The target is a DUF6894 family protein from an unclassified Sphingomonas, and the sequence shown may be just one domain of it. The binding site combines a stretch of strand with neighboring helices, offering exposed backbone, nonpolar side chains and charges of both signs.

Target sequence: MPNYVFRVRTPDNVSHRVQRDELPDLDAAMARAQRFARTLVRNPARRGNREIGGTVDVEIADRAIARLLLSEVAHQIS

The binder is a 113-residue nanobody, with this starting sequence: EVQLVESGGGVVQPGGSLRLSCVASRISIKNHVMAWYRQTPGNQRDWLATIDIQDKTNYADSVKGRFTVSRDNAKNTVYLQMNSLRPEDTALYYCRDILFNYWGQGTLVTVSS

This is the structural model for those sequences.
Amino acid sequence: MPNYVFRVRTPDNVSHRVQRDELPDLDAAMARAQRFARTLVRNPARRGNREIGGTVDVEIADRAIARLLLSEVAHQIS
Amino acid sequence: EVQLVESGGGVVQPGGSLRLSCVASRISIKNHVMAWYRQTPGNQRDWLATIDIQDKTNYADSVKGRFTVSRDNAKNTVYLQMNSLRPEDTALYYCRDILFNYWGQGTLVTVSS
């Protein structure tokens, strides 16, 4: 199973929390990325107090394959 | 609402070529993993091709070497170039945004003599 890295980045492109999971496929990886992103959107302290900025980057072998914008996730759950 | 609209399907003879387009709205595909699937009546949708945000592509064995996925981020459009078409390629072709799990309505490709 591929090893996926989920990297939280602030709008200033600073890398924060990093999670690593072995997951069976892209569907599982994207579902996990959405769960991480929803947690960040629902908890302002985890992303700062003012704005919903930043991303959750999904990586394989140190390559970003998808970039989940927290602003897009916020629109989905608002 | 996110929408994916496929186009470019039609009737073509065996050995022919078609290019499918998938125009996305309300998302920027530059940040998304995009894919193509196809479906025949009574069957599940079969995965064909995937393209990630760095344009790395992957293909199902059944289409490798004949089909090419690409995208134009400025037009927010994903393409599927289909060459050396065969009758078994006859299907409804779907574009999918894997990141948010949205599907288009599909475009019909018929390969017959």

Numbering is sequential along each chain and follows no antibody scheme. All structures and outcomes here are computer predictions, not measurements.

At the start, the binder's CDR1 loop touches target Arg67 and Glu72, while CDR2 lies along the strand from Arg63 to Arg67. CDR3 reaches strand residue Leu68 and the target's helices at Leu26, Asp27, Met30, Gln34, Glu72 and Gln76. Each candidate alters the binder and is compared with the current lead, initially the starting design.

## Candidate 1

The first change is Ile98Met in CDR3, where isoleucine packs against target Leu26. The candidate is predicted to bind better and becomes the current lead.

Met98 keeps that contact and adds target Asp27, while binder Val33 now meets target Met30. A longer, unbranched side chain probably adapts more easily to the helix surface.

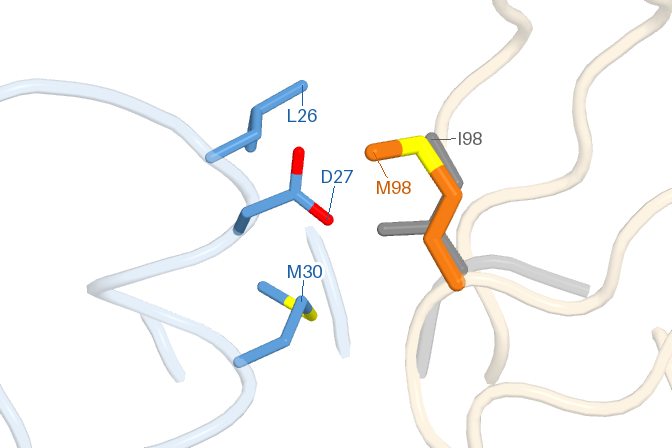
Ile98Met beside target Leu26, Asp27 and Met30, with the old side chain gray, the new one orange and target residues blue. Each close-up shows one of several predicted models, with close polar atoms joined by dashes; the description keeps to bonds found in a majority of the models.

## Candidate 2

Val33Leu/Lys56Asn alters a CDR1 residue resting on target Met30 and a CDR2 residue lying against target Arg63. The pair is computed to be favorable, and both changes are carried forward.

Leu33 spans target Leu26 and Met30, and Asn56 still touches Arg63, although binder Phe100 loses a contact with target Val73. Fuller nonpolar packing could explain the gain, as could removing a positive charge beside an arginine.

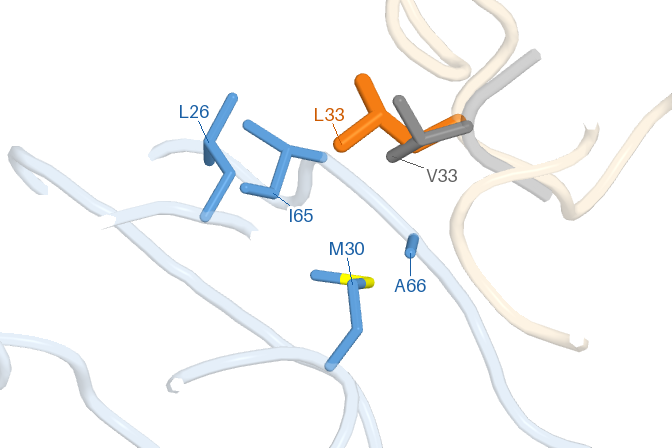
Val33Leu with target Leu26, Met30, Ile65 and Ala66.

## Candidate 3

His32Lys/Gln54Glu replaces a CDR1 histidine that grazes target Glu72 and a CDR2 glutamine that touches target Arg63 and hydrogen-bonds to the Ala64 backbone. Predicted binding is essentially unchanged, so the current lead stays.

Lys32 forms a salt bridge with Glu72, but Glu54 keeps only faint contact with the strand. The effects may cancel, or both may be small.

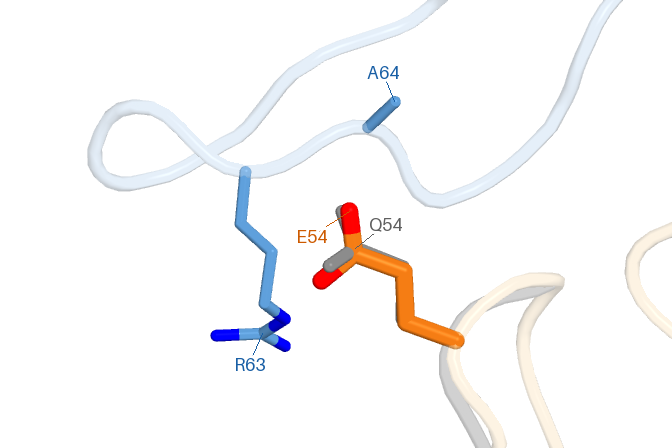
Gln54Glu near target Arg63 and Ala64.

## Candidate 4

In Asp52Tyr/Leu99Trp, the CDR2 aspartate being replaced rests on target Ile65. The CDR3 leucine sits among target Met30, Ala66 and Leu68, with its backbone hydrogen-bonded to Gln34. This candidate ranks far lower.

No reliable binding arrangement emerges. Either large ring could crowd the interface, but their effects cannot be separated.

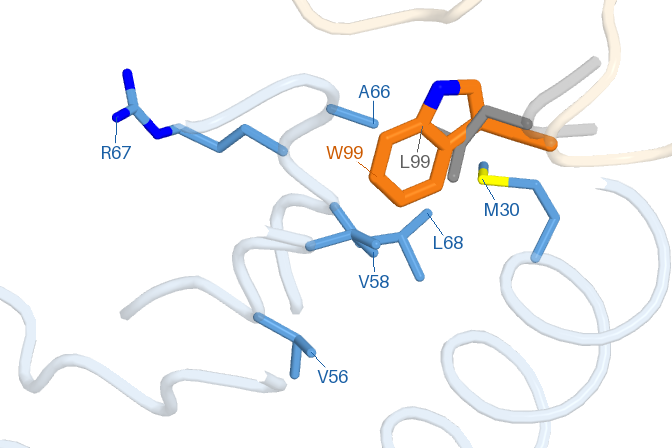
Leu99Trp among target Met30, Ala66, Arg67 and Leu68.

## Candidate 5

Asp52Asn/Arg96Ser neutralizes the aspartate on target Ile65 and the CDR3 arginine that pairs with target Asp27. Predicted binding is greatly reduced.

Asn52 still packs on Ile65, but Ser96 finds no lasting partner, and binder Asn56 loses target Arg63. The missing salt bridge is the likeliest cause, though removing the negative charge at 52 may contribute.

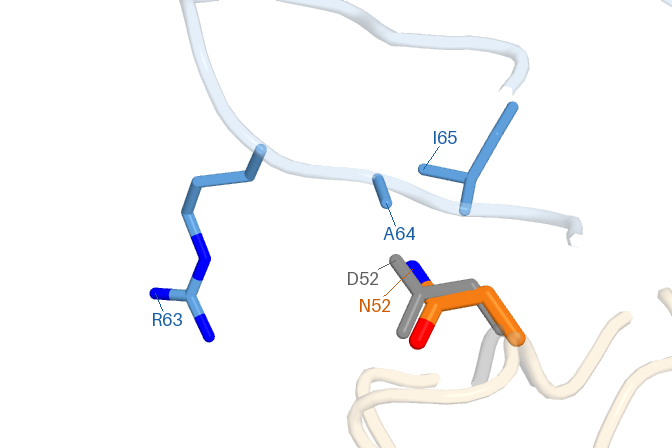
Asp52Asn beside target Arg63, Ala64 and Ile65.

## Candidate 6

Asn31Lys/Asn56Asp places charges at two asparagines. Asn31 in CDR1 packs against target Arg67 and shares a backbone hydrogen bond with it, while Asn56 touches target Arg63. The candidate is predicted to bind much worse.

Lys31 keeps the same contacts and Asp56 gains a salt bridge with Arg63, so contacts alone do not explain the drop. Repulsion between Lys31 and Arg67 is one possibility.

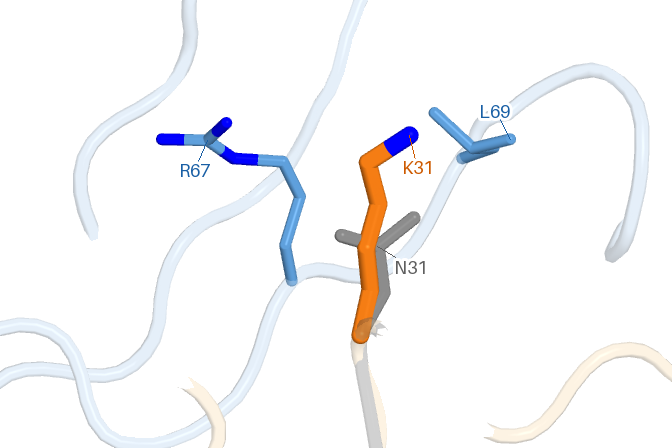
Asn31Lys near target Arg67 and Leu69.

## Candidate 7

Asn31Asp/Asp52Phe gives the neighbor of target Arg67 a negative charge and puts a ring at the position resting on target Ile65. The combination is computed to be strongly unfavorable.

Yet Asp31 adds a salt bridge with Arg67 and touches target Leu69, while Phe52 adds target Leu26. At target Arg63, binder Gln54 gains a hydrogen bond and Asn56 loses contact. These gains do not account for the outcome. As in candidate 4, an aromatic replacing the acid at 52 is a suspect.

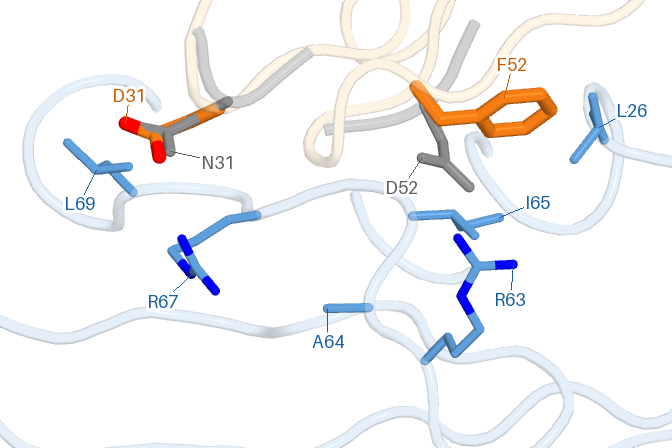
Asn31Asp/Asp52Phe with target Leu26, Arg63, Ile65, Arg67 and Leu69.

## Candidate 8

Ser28Asn changes a CDR1 residue with no persistent target contact. The candidate ranks about level with the current lead and is not adopted.

Asn28 makes no lasting contact either, so this polar exchange probably falls outside the interface.

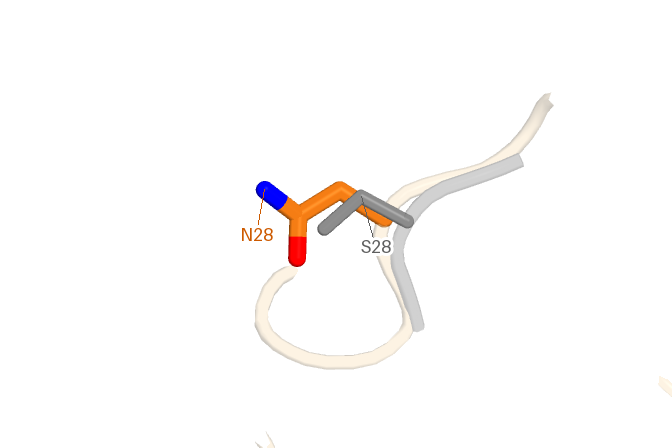
Ser28Asn, with no target residue near enough to draw.

## Candidate 9

His32Lys/Arg96His alters the light contact with target Glu72 and the salt bridge to target Asp27. Predicted binding falls sharply.

Lys32 again pairs with Glu72, while His96 has no steady partner. Because Lys32 was tolerated in candidate 3, suspicion falls on position 96. Histidine is shorter than arginine and mostly uncharged, and like serine it fails to hold Asp27.

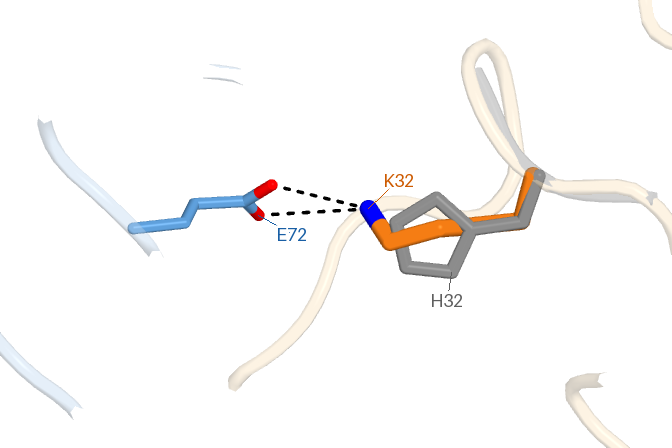
His32Lys beside target Glu72.

## Candidate 10

Asn56Trp greatly enlarges a CDR2 side chain lying against target Arg63. Predicted binding is about the same, and Asn56 stays.

Tryptophan packs on the same arginine and finds no additional partner. The position appears to have room for bulk but little to gain from it.

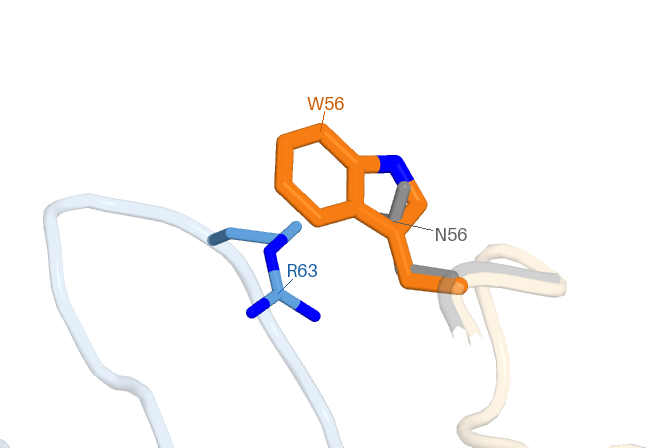
Asn56Trp against target Arg63.

## Candidate 11

Ile53Val/Phe100Tyr makes two conservative changes. Ile53 in CDR2 covers target Ala64 through Arg67 and pairs backbones with Ile65, while Phe100 in CDR3 touches target Gln34, Leu68, Glu72 and Gln76. The pair is computed to be neutral and is not kept.

Val53 preserves the strand contacts, and Tyr100 occupies the same patch, now hydrogen-bonding to Glu72. Retaining a branched nonpolar residue and an aromatic ring seems sufficient.

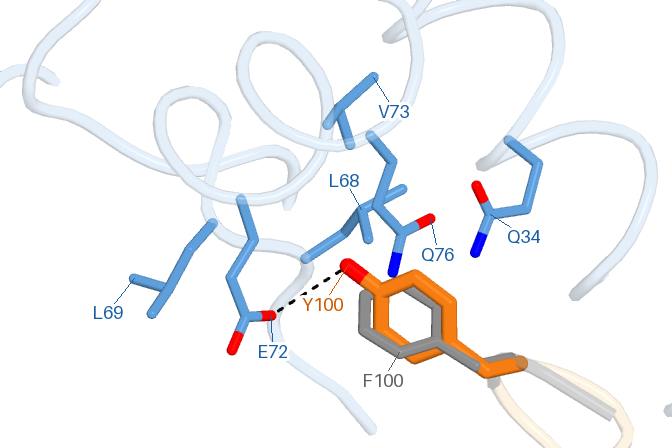
Phe100Tyr among target Gln34, Leu68, Glu72 and Gln76.

## Candidate 12

His32Tyr/Tyr102Gln replaces two marginal contacts, with target Glu72 in CDR1 and target Gln76 in CDR3. The candidate ranks far below the current lead.

Tyr32 packs on target Leu68 and Glu72 and hydrogen-bonds to the latter, whereas Gln102 has no stable contact. This scarcely explains so large a loss. Tyr32 might crowd its neighbors, or Tyr102 might support the loop's shape.

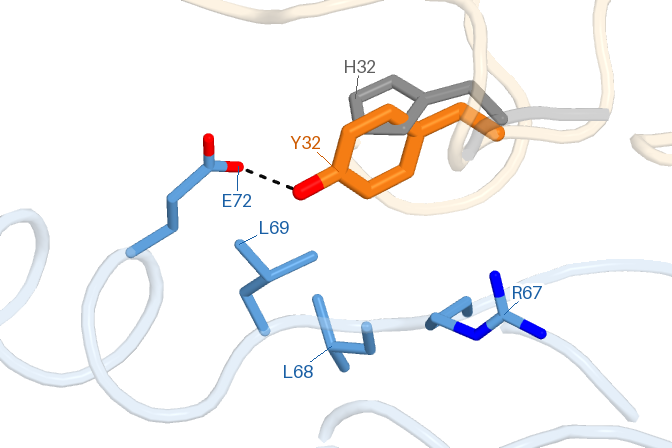
His32Tyr near target Arg67, Leu68, Leu69 and Glu72.

## Candidate 13

Leu99Lys puts a charge at the position nestled among target Met30, Ala66 and Leu68. The change is computed to be highly unfavorable.

Lys99 keeps the backbone bond to target Gln34 and forms a salt bridge with Glu72, but abandons all three nonpolar partners. Binder Leu33 and Met98 pick up Ala66 and Met30, respectively, while Asn31 loses target Arg67 and Phe100 loses Gln34. The new ion pair apparently cannot replace leucine's hydrophobic packing.

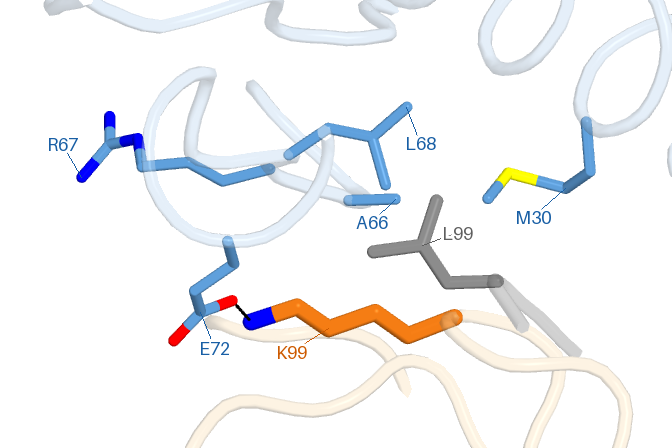
Leu99Lys with target Met30, Ala66, Leu68 and Glu72.

## Candidate 14

Asp52Glu/Asp55Gly lengthens the acid resting on target Ile65 and removes a CDR2 side chain with no regular target contact. Predicted binding is improved, and this candidate becomes the current lead.

Glu52 keeps Ile65 and forms a salt bridge with target Arg63, an interaction Asp52 had at the start but had since lost. Gly55 makes no steady contact. Binder Gln54 gives up its bond to target Ala64, and Phe100 loses target Gln34. Glutamate's extra reach plausibly helps, although glycine may also ease the loop's turn.

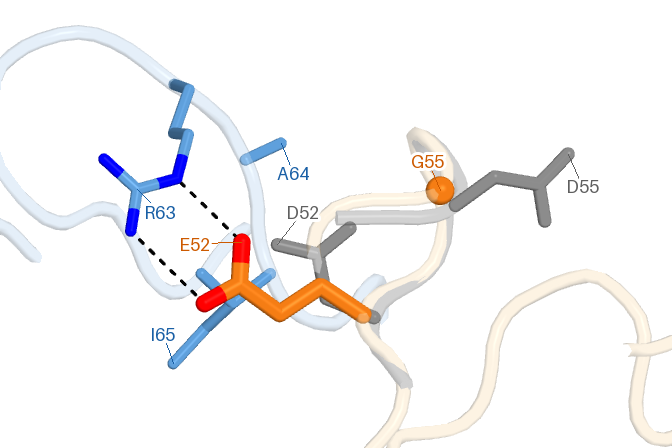
Asp52Glu/Asp55Gly beside target Arg63, Ala64 and Ile65.

## Candidate 15

Gln54Glu is now tested alone, where glutamine only brushes target Arg63 and Ala64. The ranking hardly moves, and Gln54 is retained.

Glu54 packs on Ala64 and hydrogen-bonds to its backbone, and binder Ile53 regains target Arg67. A bond at this edge may be worth little more than the bonds to water it replaces.

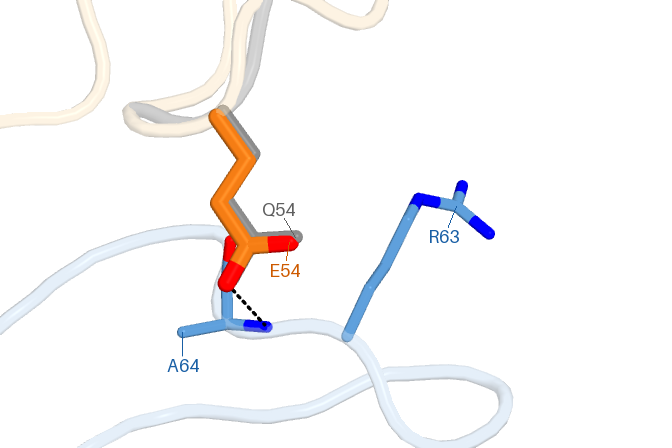
Gln54Glu alongside target Arg63 and Ala64.

## Candidate 16

Gln54Leu/Phe100Leu replaces the same peripheral glutamine and the ring lying on target Leu68, Glu72 and Gln76. The candidate is predicted to bind worse.

Leu54 remains peripheral, Leu100 only skims target Gln34 and Gln76, and binder His32 loses the hydrogen bond it makes to Glu72 in the current lead. Since tyrosine was tolerated at 100, loss of the broad aromatic surface is the more likely cause.

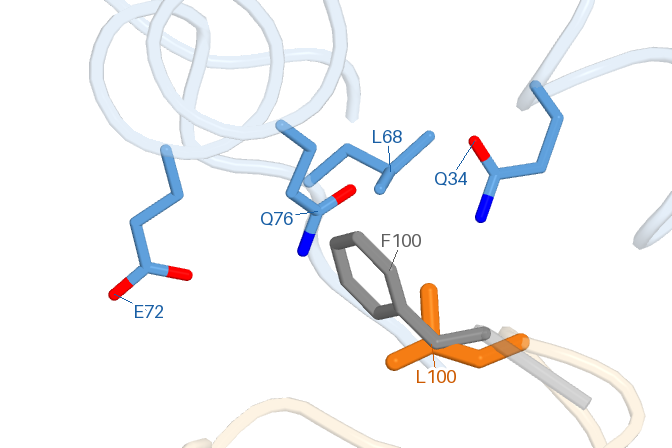
Phe100Leu near target Gln34, Leu68, Glu72 and Gln76.

## Candidate 17

His32Phe/Glu52Tyr replaces the hydrogen-bond partner of target Glu72 and the acid that pairs with target Arg63 and rests on Ile65. Predicted binding is severely reduced.

The complex has no dependable predicted arrangement. Phenylalanine cannot supply histidine's hydrogen bond, nor tyrosine the salt bridge, so either change could be responsible.

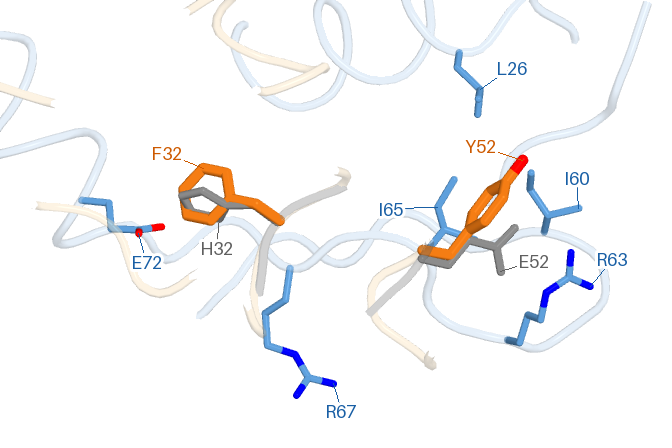
His32Phe/Glu52Tyr laid onto the current lead's pose, with target Arg63, Ile65, Arg67 and Glu72.

## Candidate 18

Leu99Asp introduces a short acid where leucine packs on target Met30, Ala66 and Leu68. This candidate ranks much lower.

The binder shifts position, Asp99 makes only glancing contact with target Arg67, and binder Phe100 loses Leu68. Both charges have now fared badly here, suggesting that this patch needs a nonpolar partner.

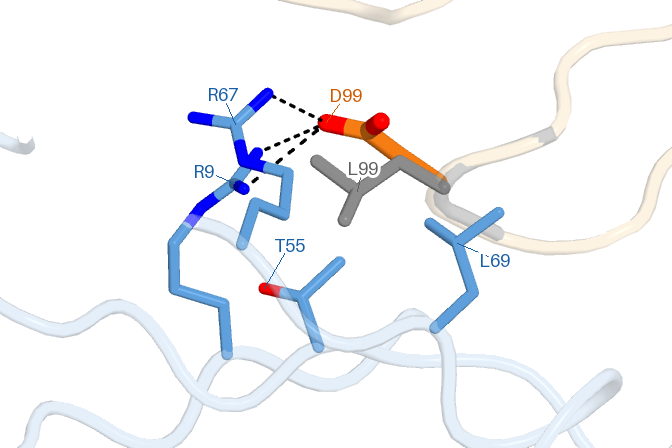
Leu99Asp with the old binder laid onto the new pose, near target Arg9, Thr55, Arg67 and Leu69.

## Candidate 19

Arg96Pro/Phe100Ile replaces the salt-bridge partner of target Asp27 and the ring on target Leu68, Glu72 and Gln76. The pair is predicted to bind far worse.

No trustworthy placement of the binder is found. Both the positive charge and the aromatic surface are gone, and proline may additionally distort CDR3.

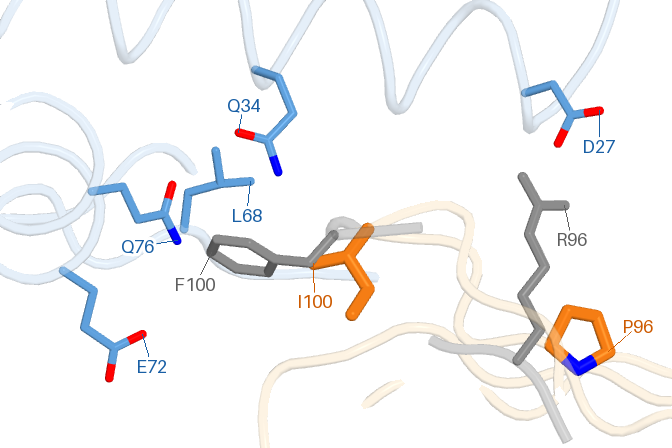
Arg96Pro/Phe100Ile with target Asp27, Gln34, Leu68, Glu72 and Gln76.

## The resulting design

The best design is candidate 14, carrying Val33Leu/Asp52Glu/Asp55Gly/Lys56Asn/Ile98Met. It ranks far above the starting design, and its interface is predicted with confidence.

Final sequence: EVQLVESGGGVVQPGGSLRLSCVASRISIKNHLMAWYRQTPGNQRDWLATIEIQGNTNYADSVKGRFTVSRDNAKNTVYLQMNSLRPEDTALYYCRDMLFNYWGQGTLVTVSS

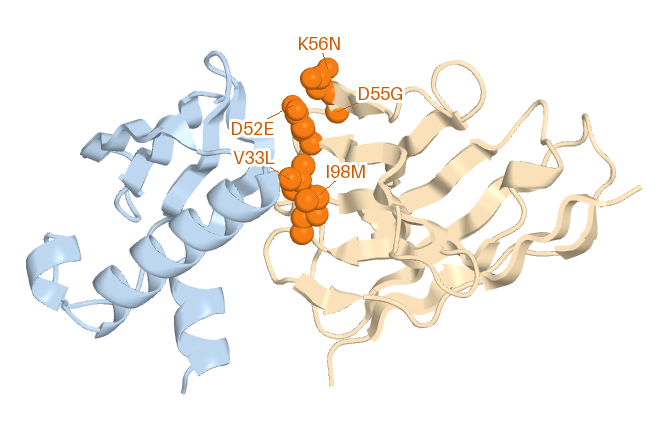
The final complex, with the target pale blue, the binder pale orange and side chains that differ from the start as orange spheres.

## What this target wants

The predictions favor a nonpolar center. Binder Leu99, the position with the clearest evidence, covers target Met30, Ala66 and Leu68. Met98 packs on target Leu26, and Leu33 bridges Leu26 and Met30. Position 100 suits phenylalanine or tyrosine against the target surface around Leu68 and Gln76.

Along the strand, the favored designs pair the backbones of binder Asn31 and Ile53 with target Arg67 and Ile65, with valine also tolerated at 53. Around the center, they place binder Arg96 opposite target Asp27, Glu52 opposite Arg63, and His32 by Glu72. Binder positions 28, 54 and 56 appear more forgiving.

Above all, the predictions argue against a charge at binder position 99. They also disfavor losing Arg96, losing the ring at 100, and placing aromatics at 52 or 32, although these changes were tested only in pairs. Extra salt bridges and hydrogen bonds do not by themselves improve predicted binding, so the central packing and existing charge pairs are the features to preserve.